# A nanobody against a Methylobacterium DUF4031 protein

The surface we are looking at consists of two helical stretches and the short loop that follows the first. It belongs to a DUF4031 domain-containing protein from Methylobacterium, and it mixes charged side chains with small alanines and a glycine. Our binder, a nanobody, covers it with both framework and CDR residues. All the structures here, and every verdict on whether binding rises, falls or holds, come from computation rather than measurement.

Target sequence: MSCYVDQAAFPFGRMIMCHLWADSLEELLAMVDRIGVERKWIQGHPTLSQPRFRRASWVHFDIAKCKRAAAIEAGALETDRYGAAYFDAQQRGRPAMVKRIEAKRRAAGQPADGIVRAAQGALI

Starting nanobody: QVQLQESGGGLVQAGGSLRLSCAASGSITDINLMGWYRQAPGKQREFVAISFKGSATYAGSVKGRFTISRDNAKNTVYLQMNSLEPEDTAVYYCNVFKSGKNYWGQGTQVTVSA

Co-folded model of the target and the binder:
């Protein structure tokens, strides 16, 4: 069970943001507590999200670049640019979209799961 | 195996100041992620101040009043609390995250009277 971040690619004011999500709500809330993101900013949750954020297609947080680095330090997995769309397709039971994303990853020489991994065998 | 010991809690009148300390011992090399949390009766524990690689983040309710700092020579983290309000009454906990593990102190009570 893991938390995930994608690339920091969308602007919000002076900040560049990315998405943070997890396999479970419990893991997600523990992560935001650890990195200092307030729980009230959760999006896509039917009861925990504020009404204006409740319609998001998935449960996640938008976090700034500095929080992305803290999440990775705290054990979040980095994903490629398809991370959010892949997770959403899996959660909604959209196997054609899952296979389409995996094919794009394969064509680009990337792992099917889209997880960015440290080089194997690196010395510490 | 990090051991944490908080101190500095107590009773203080509204508008007052208090400084909490968290002494860390054991294997504390390379600790980059640490902070202070609090839990008021009947409420969930919430973060107060988080330090990541020397950069501090504060919960909105304490921003501008509280300051996290650290003394690396003493392996100690501080929380300076100014302009205290009754709503700051809680048990305050020190936390570090190292090598995939959370380490918590036992907590110190802060009580702010009107």
């Amino acid at each position: 069970m893991s938390c995930y971040v994608d690339q920091a690619a969308f602007p919000f004011g002076r900040m560049i943001m990315c998405h943070l999500w997890a396999d479970s709500l419990e893991e997600l809330l523990a992560m935001v507590d650890r990195i200092g993101v307030e729980r009230k900013w959760i999006q896509g949750h039917p009861t925990l999200s504020q009404p204006r954020f409740r319609r998001a297609s998935w449960v996640h947080f938008d976090i700034a670049k500095c929080k992305r680095a803290a999440a990775i330090e705290a054990g979040a997995l980095e994903t490629d640019r398809y991370g959010a769309a892949y997770f959403d397709a899996q959660q909604r039971g959209r196997p054609a979209m899952v296979k389409r994303i995996e094919a794009k990853r394969r064509a680009a020489g990337q792992p099917a799961d889209g997880i960015v991994r440290a080089a194997q065998g690196a010395l510490i | 195996q990090v051991q944490l010991q908080e101190s500095g809690g107590g009773l203080v009148q509204a508008g007052g100041s208090l400084r909490l300390s968290c002494a860390a011992s054991g294997s504390i090399t390379d600790i980059n992620l640490m902070g202070w949390y609090r839990q008021a009766p009947g409420k969930q524990r919430e973060f107060v101040a988080i330090s990541f690689k020397g950069s501090a983040t504060y919960a909105g309710s304490v921003k501008g009043r509280f300051t996290i700092s650290r003394d690396n020579a003493k392996n100690t983290v501080y929380l300076q609390m100014n302009s205290l309000e009754p709503e700051d009454t809680a048990v305050y906990y020190c936390n570090v995250f190292k090598s995939g593990k959370n380490y918590w102190g036992q907590g110190t009570q802060v009580t702010v009277s009107a």

We number sequentially along each chain, without an antibody numbering scheme. On the target, Asp33 to Ile35 are helical, Gly36 to Arg39 form the loop, and the other helical stretch runs from Cys66 to Ala74. The binder's framework meets the first helix and the loop through Tyr37, Gln44 and Phe47, while its CDRs reach both helices.

Each variant makes one substitution in the current lead, our best design so far, and is compared with it.

## 1. p.Phe52Ile

We begin in the binder's CDR2, where Phe52 lies against target Ala69, Ala70 and Glu73, and put in isoleucine. In the modelled complex, this is a strongly affinity-reducing change. The variant cannot be placed reliably on the target. Alanines leave a shallow surface on a helix, which a flat ring probably covers better than a branched chain does.

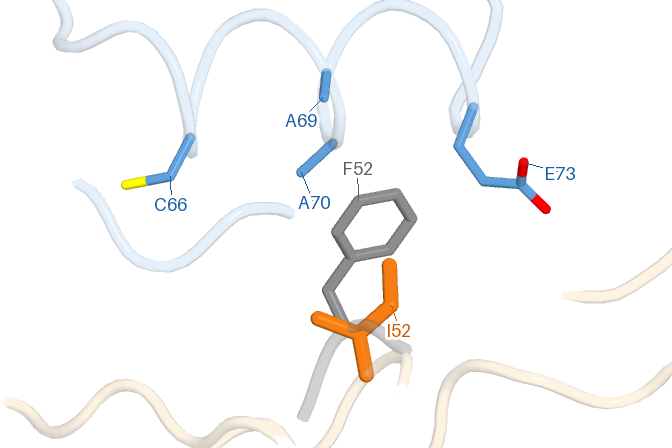
The site of p.Phe52Ile near target Ala69, Ala70 and Glu73, with the old side chain gray, the new one orange and target residues blue. In every panel, a dashed line is a polar contact in that particular model; a bond that most other predictions lack is treated as absent in the text.

## 2. p.Phe52Leu

Now the same ring, over the same alanines and Glu73, becomes leucine. The model reports severely impaired binding, and no dependable pose emerges. Leucine branches farther from the backbone than isoleucine and is similarly hydrophobic, so greasiness alone does not seem to be enough.

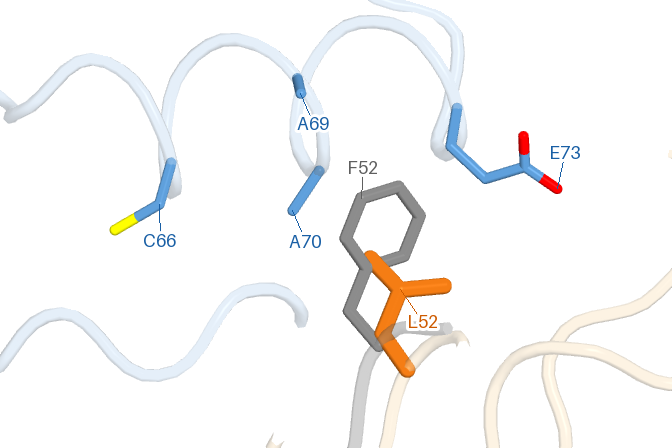
The site of p.Phe52Leu, with target Ala69, Ala70 and Glu73.

## 3. p.Thr57Gln

Also in CDR2, Thr57 hydrogen-bonds to target Lys67 and rests against it. Glutamine, placed here, shifts predicted binding very unfavorably, leaving the complex uncertain. An amide can form hydrogen bonds too, but this longer side chain may carry its polar end past the useful position.

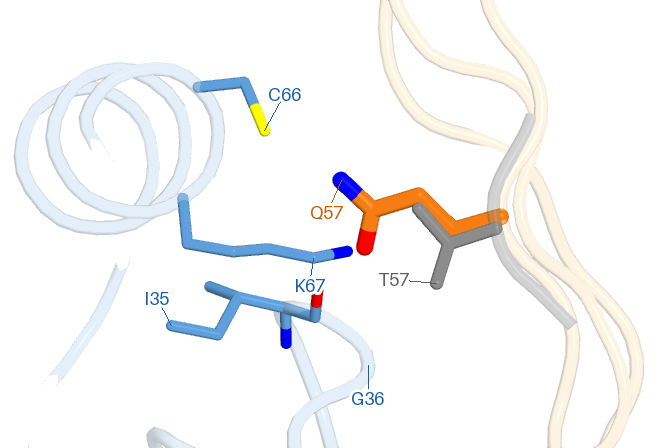
The site of p.Thr57Gln, with target Gly36 and Lys67.

## 4. p.Asn102Gln

Over in CDR3, Asn102 only grazes target Arg34, and we lengthen it to glutamine. Relative to the current lead, this makes the predicted interaction stronger. Gln102 still only grazes Arg34, while binder Leu33 trades its contact with Arg34 for one with target Glu73. The extra methylene may let the interface settle differently, though the contacts offer no clear explanation. We carry Gln102 forward.

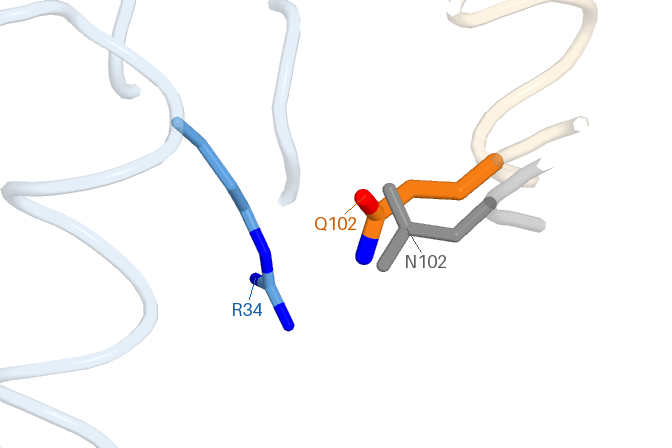
The site of p.Asn102Gln, with target Arg34.

## 5. p.Thr57Asn

Back at Thr57, the hydrogen-bond partner of target Lys67, we try asparagine. This is expected to weaken binding greatly, and the model finds no convincing arrangement. Shortening the amide does not help, which suggests that threonine's particular shape and hydroxyl placement matter more than polarity in general.

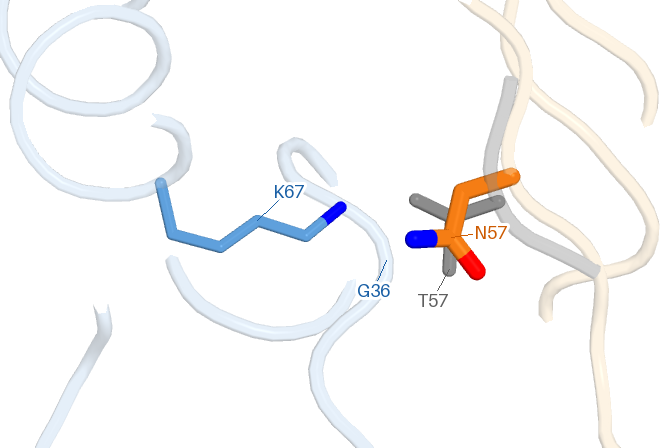
The site of p.Thr57Asn, with target Gly36 and Lys67.

## 6. p.Asn32Tyr

In CDR1, Asn32 makes glancing contact with target Glu73, and here it becomes tyrosine. By the model's reckoning, the variant is a far weaker binder than the current lead, with no trustworthy pose. So light a contact hardly explains the loss. The large ring might crowd the interface or disturb CDR1.

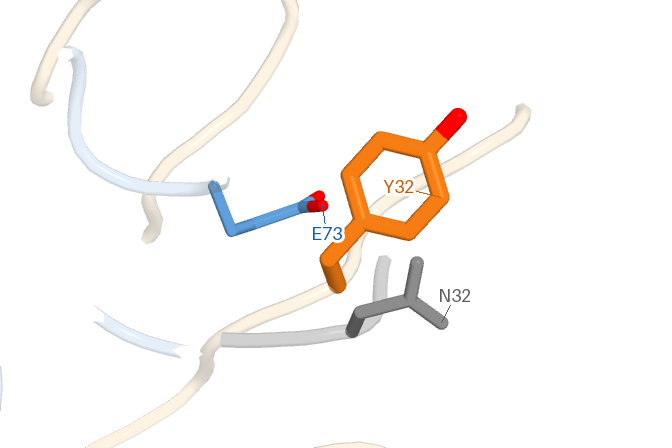
The site of p.Asn32Tyr, with target Glu73.

## 7. p.Phe52Leu

Leucine again replaces the ring that covers target Ala69, Ala70 and Glu73, this time with Gln102 in the binder. For the complex, the change is computed to be sharply affinity-reducing, and the pose is again unresolved. The CDR3 substitution apparently does nothing to relieve the need for phenylalanine.

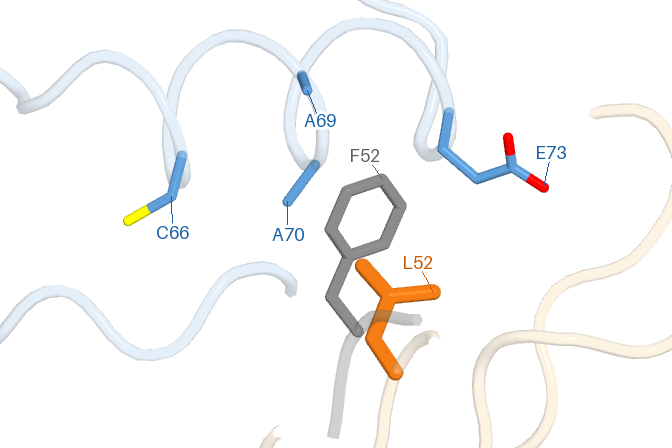
The site of p.Phe52Leu, with target Ala69, Ala70 and Glu73.

## 8. p.Ala59Pro

At the end of CDR2, Ala59 just brushes Glu38 in the target's loop. We substitute proline, and the model returns improved binding. Pro59 now sits properly against Glu38. Its ring offers more nonpolar surface, which could suit the aliphatic stem of the glutamate, and it may also stiffen the binder's backbone. Pro59 joins Gln102 in the current lead.

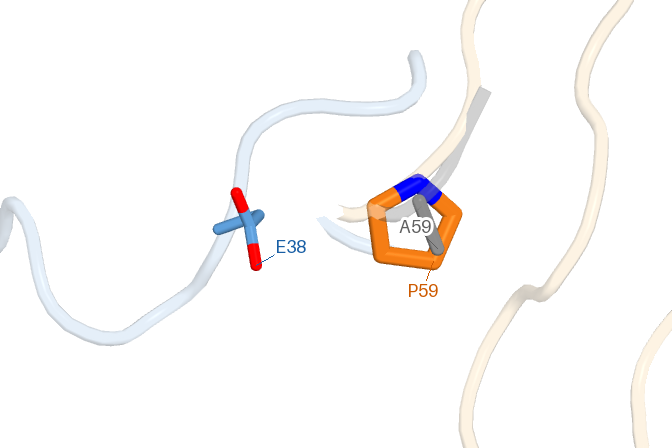
The site of p.Ala59Pro, with target Glu38.

## 9. p.Leu33Val

In this lead, the binder's CDR1 residue Leu33 nestles against target Glu73 and Ala74. Valine in its place moves predicted binding steeply downward, and the binder's position becomes uncertain. Valine is still hydrophobic but is a carbon shorter, so it plausibly fails to reach the helix.

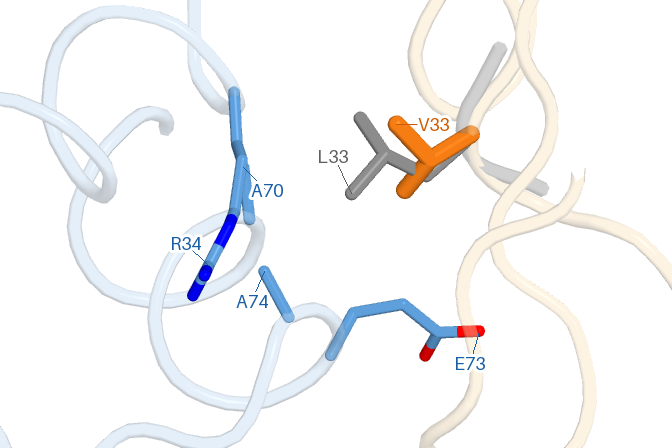
The site of p.Leu33Val, with target Glu73 and Ala74.

## 10. p.Gln102Arg

Binder Gln102, which by now leans against target Arg34, becomes arginine. Compared with the current lead, the modelled interaction is much weaker, and no reliable complex is found. We have put a long, positively charged side chain beside another, so repulsion and crowding are both reasonable suspects.

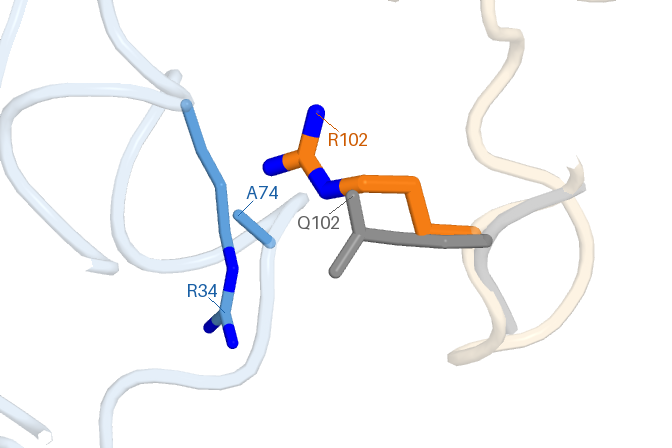
The site of p.Gln102Arg, with target Arg34 and Ala74.

## 11. p.Ile50Pro

Binder Ile50, in CDR2, covers target Arg34, Ile35 and Gly36, where helix turns into loop. Proline here is expected to weaken binding drastically, and it yields no credible pose. It removes a projecting hydrophobic side chain along with a backbone NH, so it could both leave a gap and distort the strand leading into CDR2.

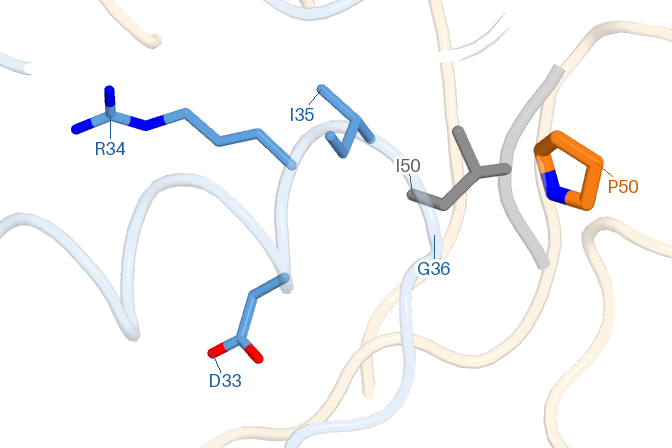
The site of p.Ile50Pro, with target Arg34, Ile35 and Gly36.

## 12. p.Phe52Met

We return to binder Phe52, lying across target Ala69, Ala70 and Glu73, with methionine. The model rates this variant a much weaker binder than the current lead and cannot settle on a pose. Methionine has length and flexibility, but like isoleucine and leucine it lacks the broad, rigid face that this patch seems to favor.

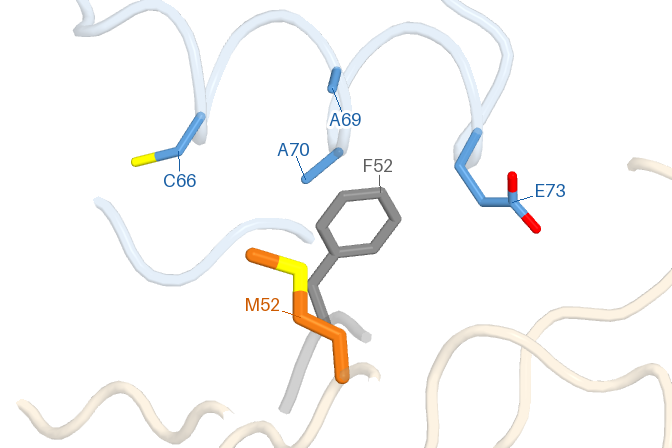
The site of p.Phe52Met, with target Ala69, Ala70 and Glu73.

## 13. p.Thr57Ile

Next, Thr57, which both touches and hydrogen-bonds to target Lys67, becomes isoleucine. In the predicted complex, this substitution lowers affinity greatly. Here we do have a pose to inspect: Ile57 contacts Lys67 and also Gly36, but the hydrogen bond is gone. Isoleucine keeps threonine's branching without its hydroxyl. Taken with the two amides, this suggests that the site needs a compact side chain with a precisely placed polar group.

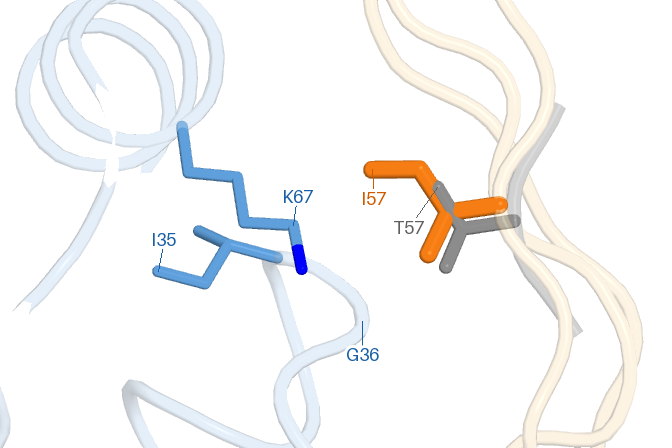
The site of p.Thr57Ile, with target Gly36 and Lys67.

## 14. p.Phe52Ser

This time the binder's ring over target Ala69, Ala70 and Glu73 gives way to serine. The computed result is badly impaired binding, with no well-defined complex. A hydroxyl could in principle pair with Glu73, but so small a side chain presumably leaves the alanines uncovered.

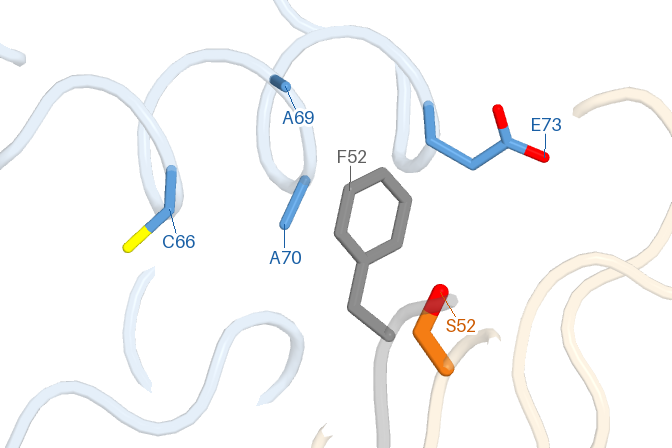
The site of p.Phe52Ser, with target Ala69, Ala70 and Glu73.

## 15. p.Phe97Gln

In CDR3, Phe97 bridges the target's two helices, touching Arg34 and Ala74. Putting glutamine into the current lead here shifts predicted binding far in the unfavorable direction, and the pose is in doubt. An aromatic ring can lie against both an arginine and an alanine methyl group, a double role that a flexible amide probably fills poorly.

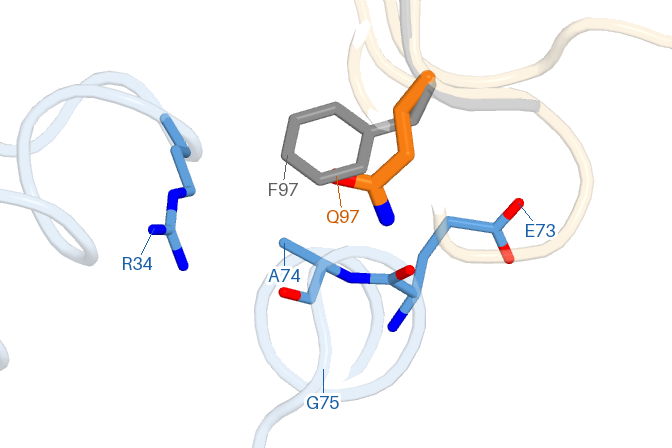
The site of p.Phe97Gln, with target Arg34 and Ala74.

## 16. p.Asn32Tyr

Tyrosine again replaces binder Asn32, which still only skims target Glu73, now with Pro59 present. Relative to the current lead, the interaction is predicted to be far weaker, once more without a secure pose. The repeat suggests that this position tolerates the bulky ring poorly, although the contacts do not tell us why.

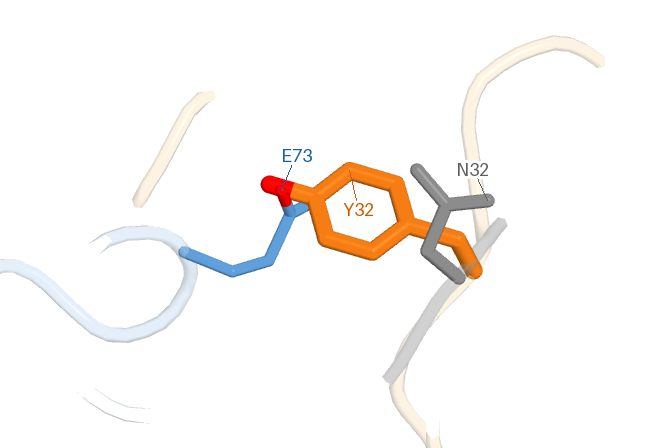
The site of p.Asn32Tyr, with target Glu73.

## 17. p.Gln102His

Binder Gln102, resting on target Arg34, now becomes histidine. This is expected to weaken binding. His102 keeps the contact and adds a hydrogen bond to Arg34, and binder Asn32 gains one to target Glu73. However, binder Leu33 loses its contact with Glu73, and Ile50 loses its contact with Arg34. The lost packing may outweigh the new hydrogen bonds, which often contribute little when exposed to water.

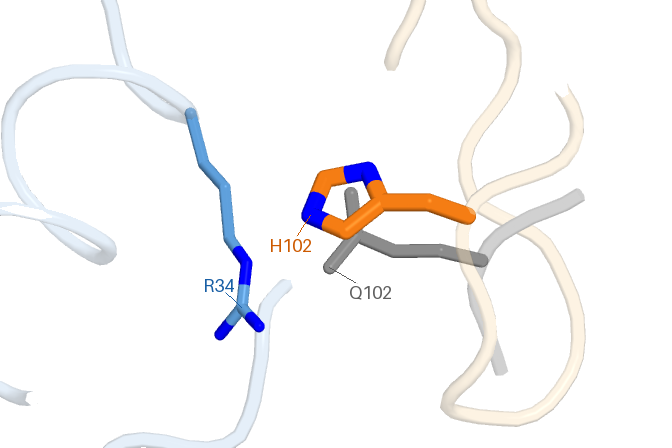
The site of p.Gln102His, with target Arg34.

## 18. p.Leu33Ala

Binder Leu33, set against target Glu73 and Ala74, is trimmed to alanine. By the model's estimate, this variant binds much more weakly than the current lead, and its placement is unreliable. As with valine, the likely problem is a side chain too short to fill the space against the helix.

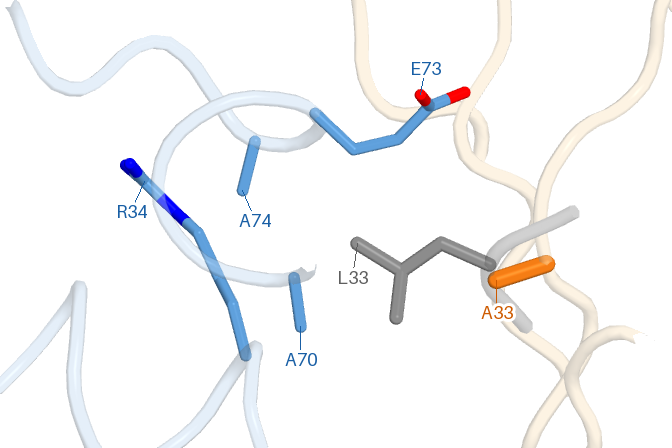
The site of p.Leu33Ala, with target Glu73 and Ala74.

## What this target wants from a binder

Our best design carries p.Ala59Pro and p.Asn102Gln. It is predicted to bind far better than the starting nanobody, and its interface is modelled with confidence.

Final nanobody: QVQLQESGGGLVQAGGSLRLSCAASGSITDINLMGWYRQAPGKQREFVAISFKGSATYPGSVKGRFTISRDNAKNTVYLQMNSLEPEDTAVYYCNVFKSGKQYWGQGTQVTVSA

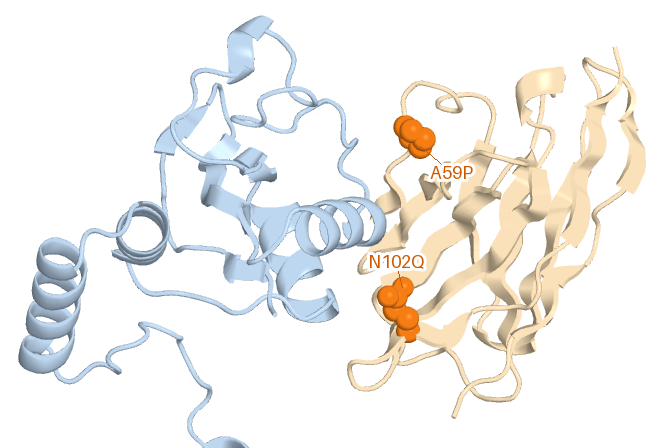
The whole final complex, with the target pale blue, the binder pale orange and the substituted side chains, Pro59 and Gln102, as orange spheres.

The predictions favor full-sized hydrophobic side chains over the target's helices. On the binder, that means Phe52 across Ala69, Ala70 and Glu73, Phe97 between Arg34 and Ala74, Leu33 against Glu73 and Ala74, and Ile50 over Arg34 to Gly36. Phe52 has the most evidence behind it, though no other aromatic residue was tried there.

Elsewhere, they favor the binder's small, hydroxyl-bearing Thr57 at target Lys67, Pro59 against Glu38, and a neutral, flexible Gln102 beside Arg34. The framework supplies hydrogen bonds from Tyr37 to the backbone of target Asp33 and from Gln44 to target Arg39, while Phe47 covers Asp33 and the loop from Gly36 to Glu38. Those framework positions were never varied, so their importance is inferred from the structure alone.

In the binder, the predictions argue against giving up the rings at 52 and 97, shortening Leu33, or exchanging Thr57 for an amide or isoleucine. They also disfavor proline at 50, tyrosine at 32, and arginine or histidine at 102. On this surface, they suggest that an added hydrogen bond is a poor trade if it costs the close packing around it.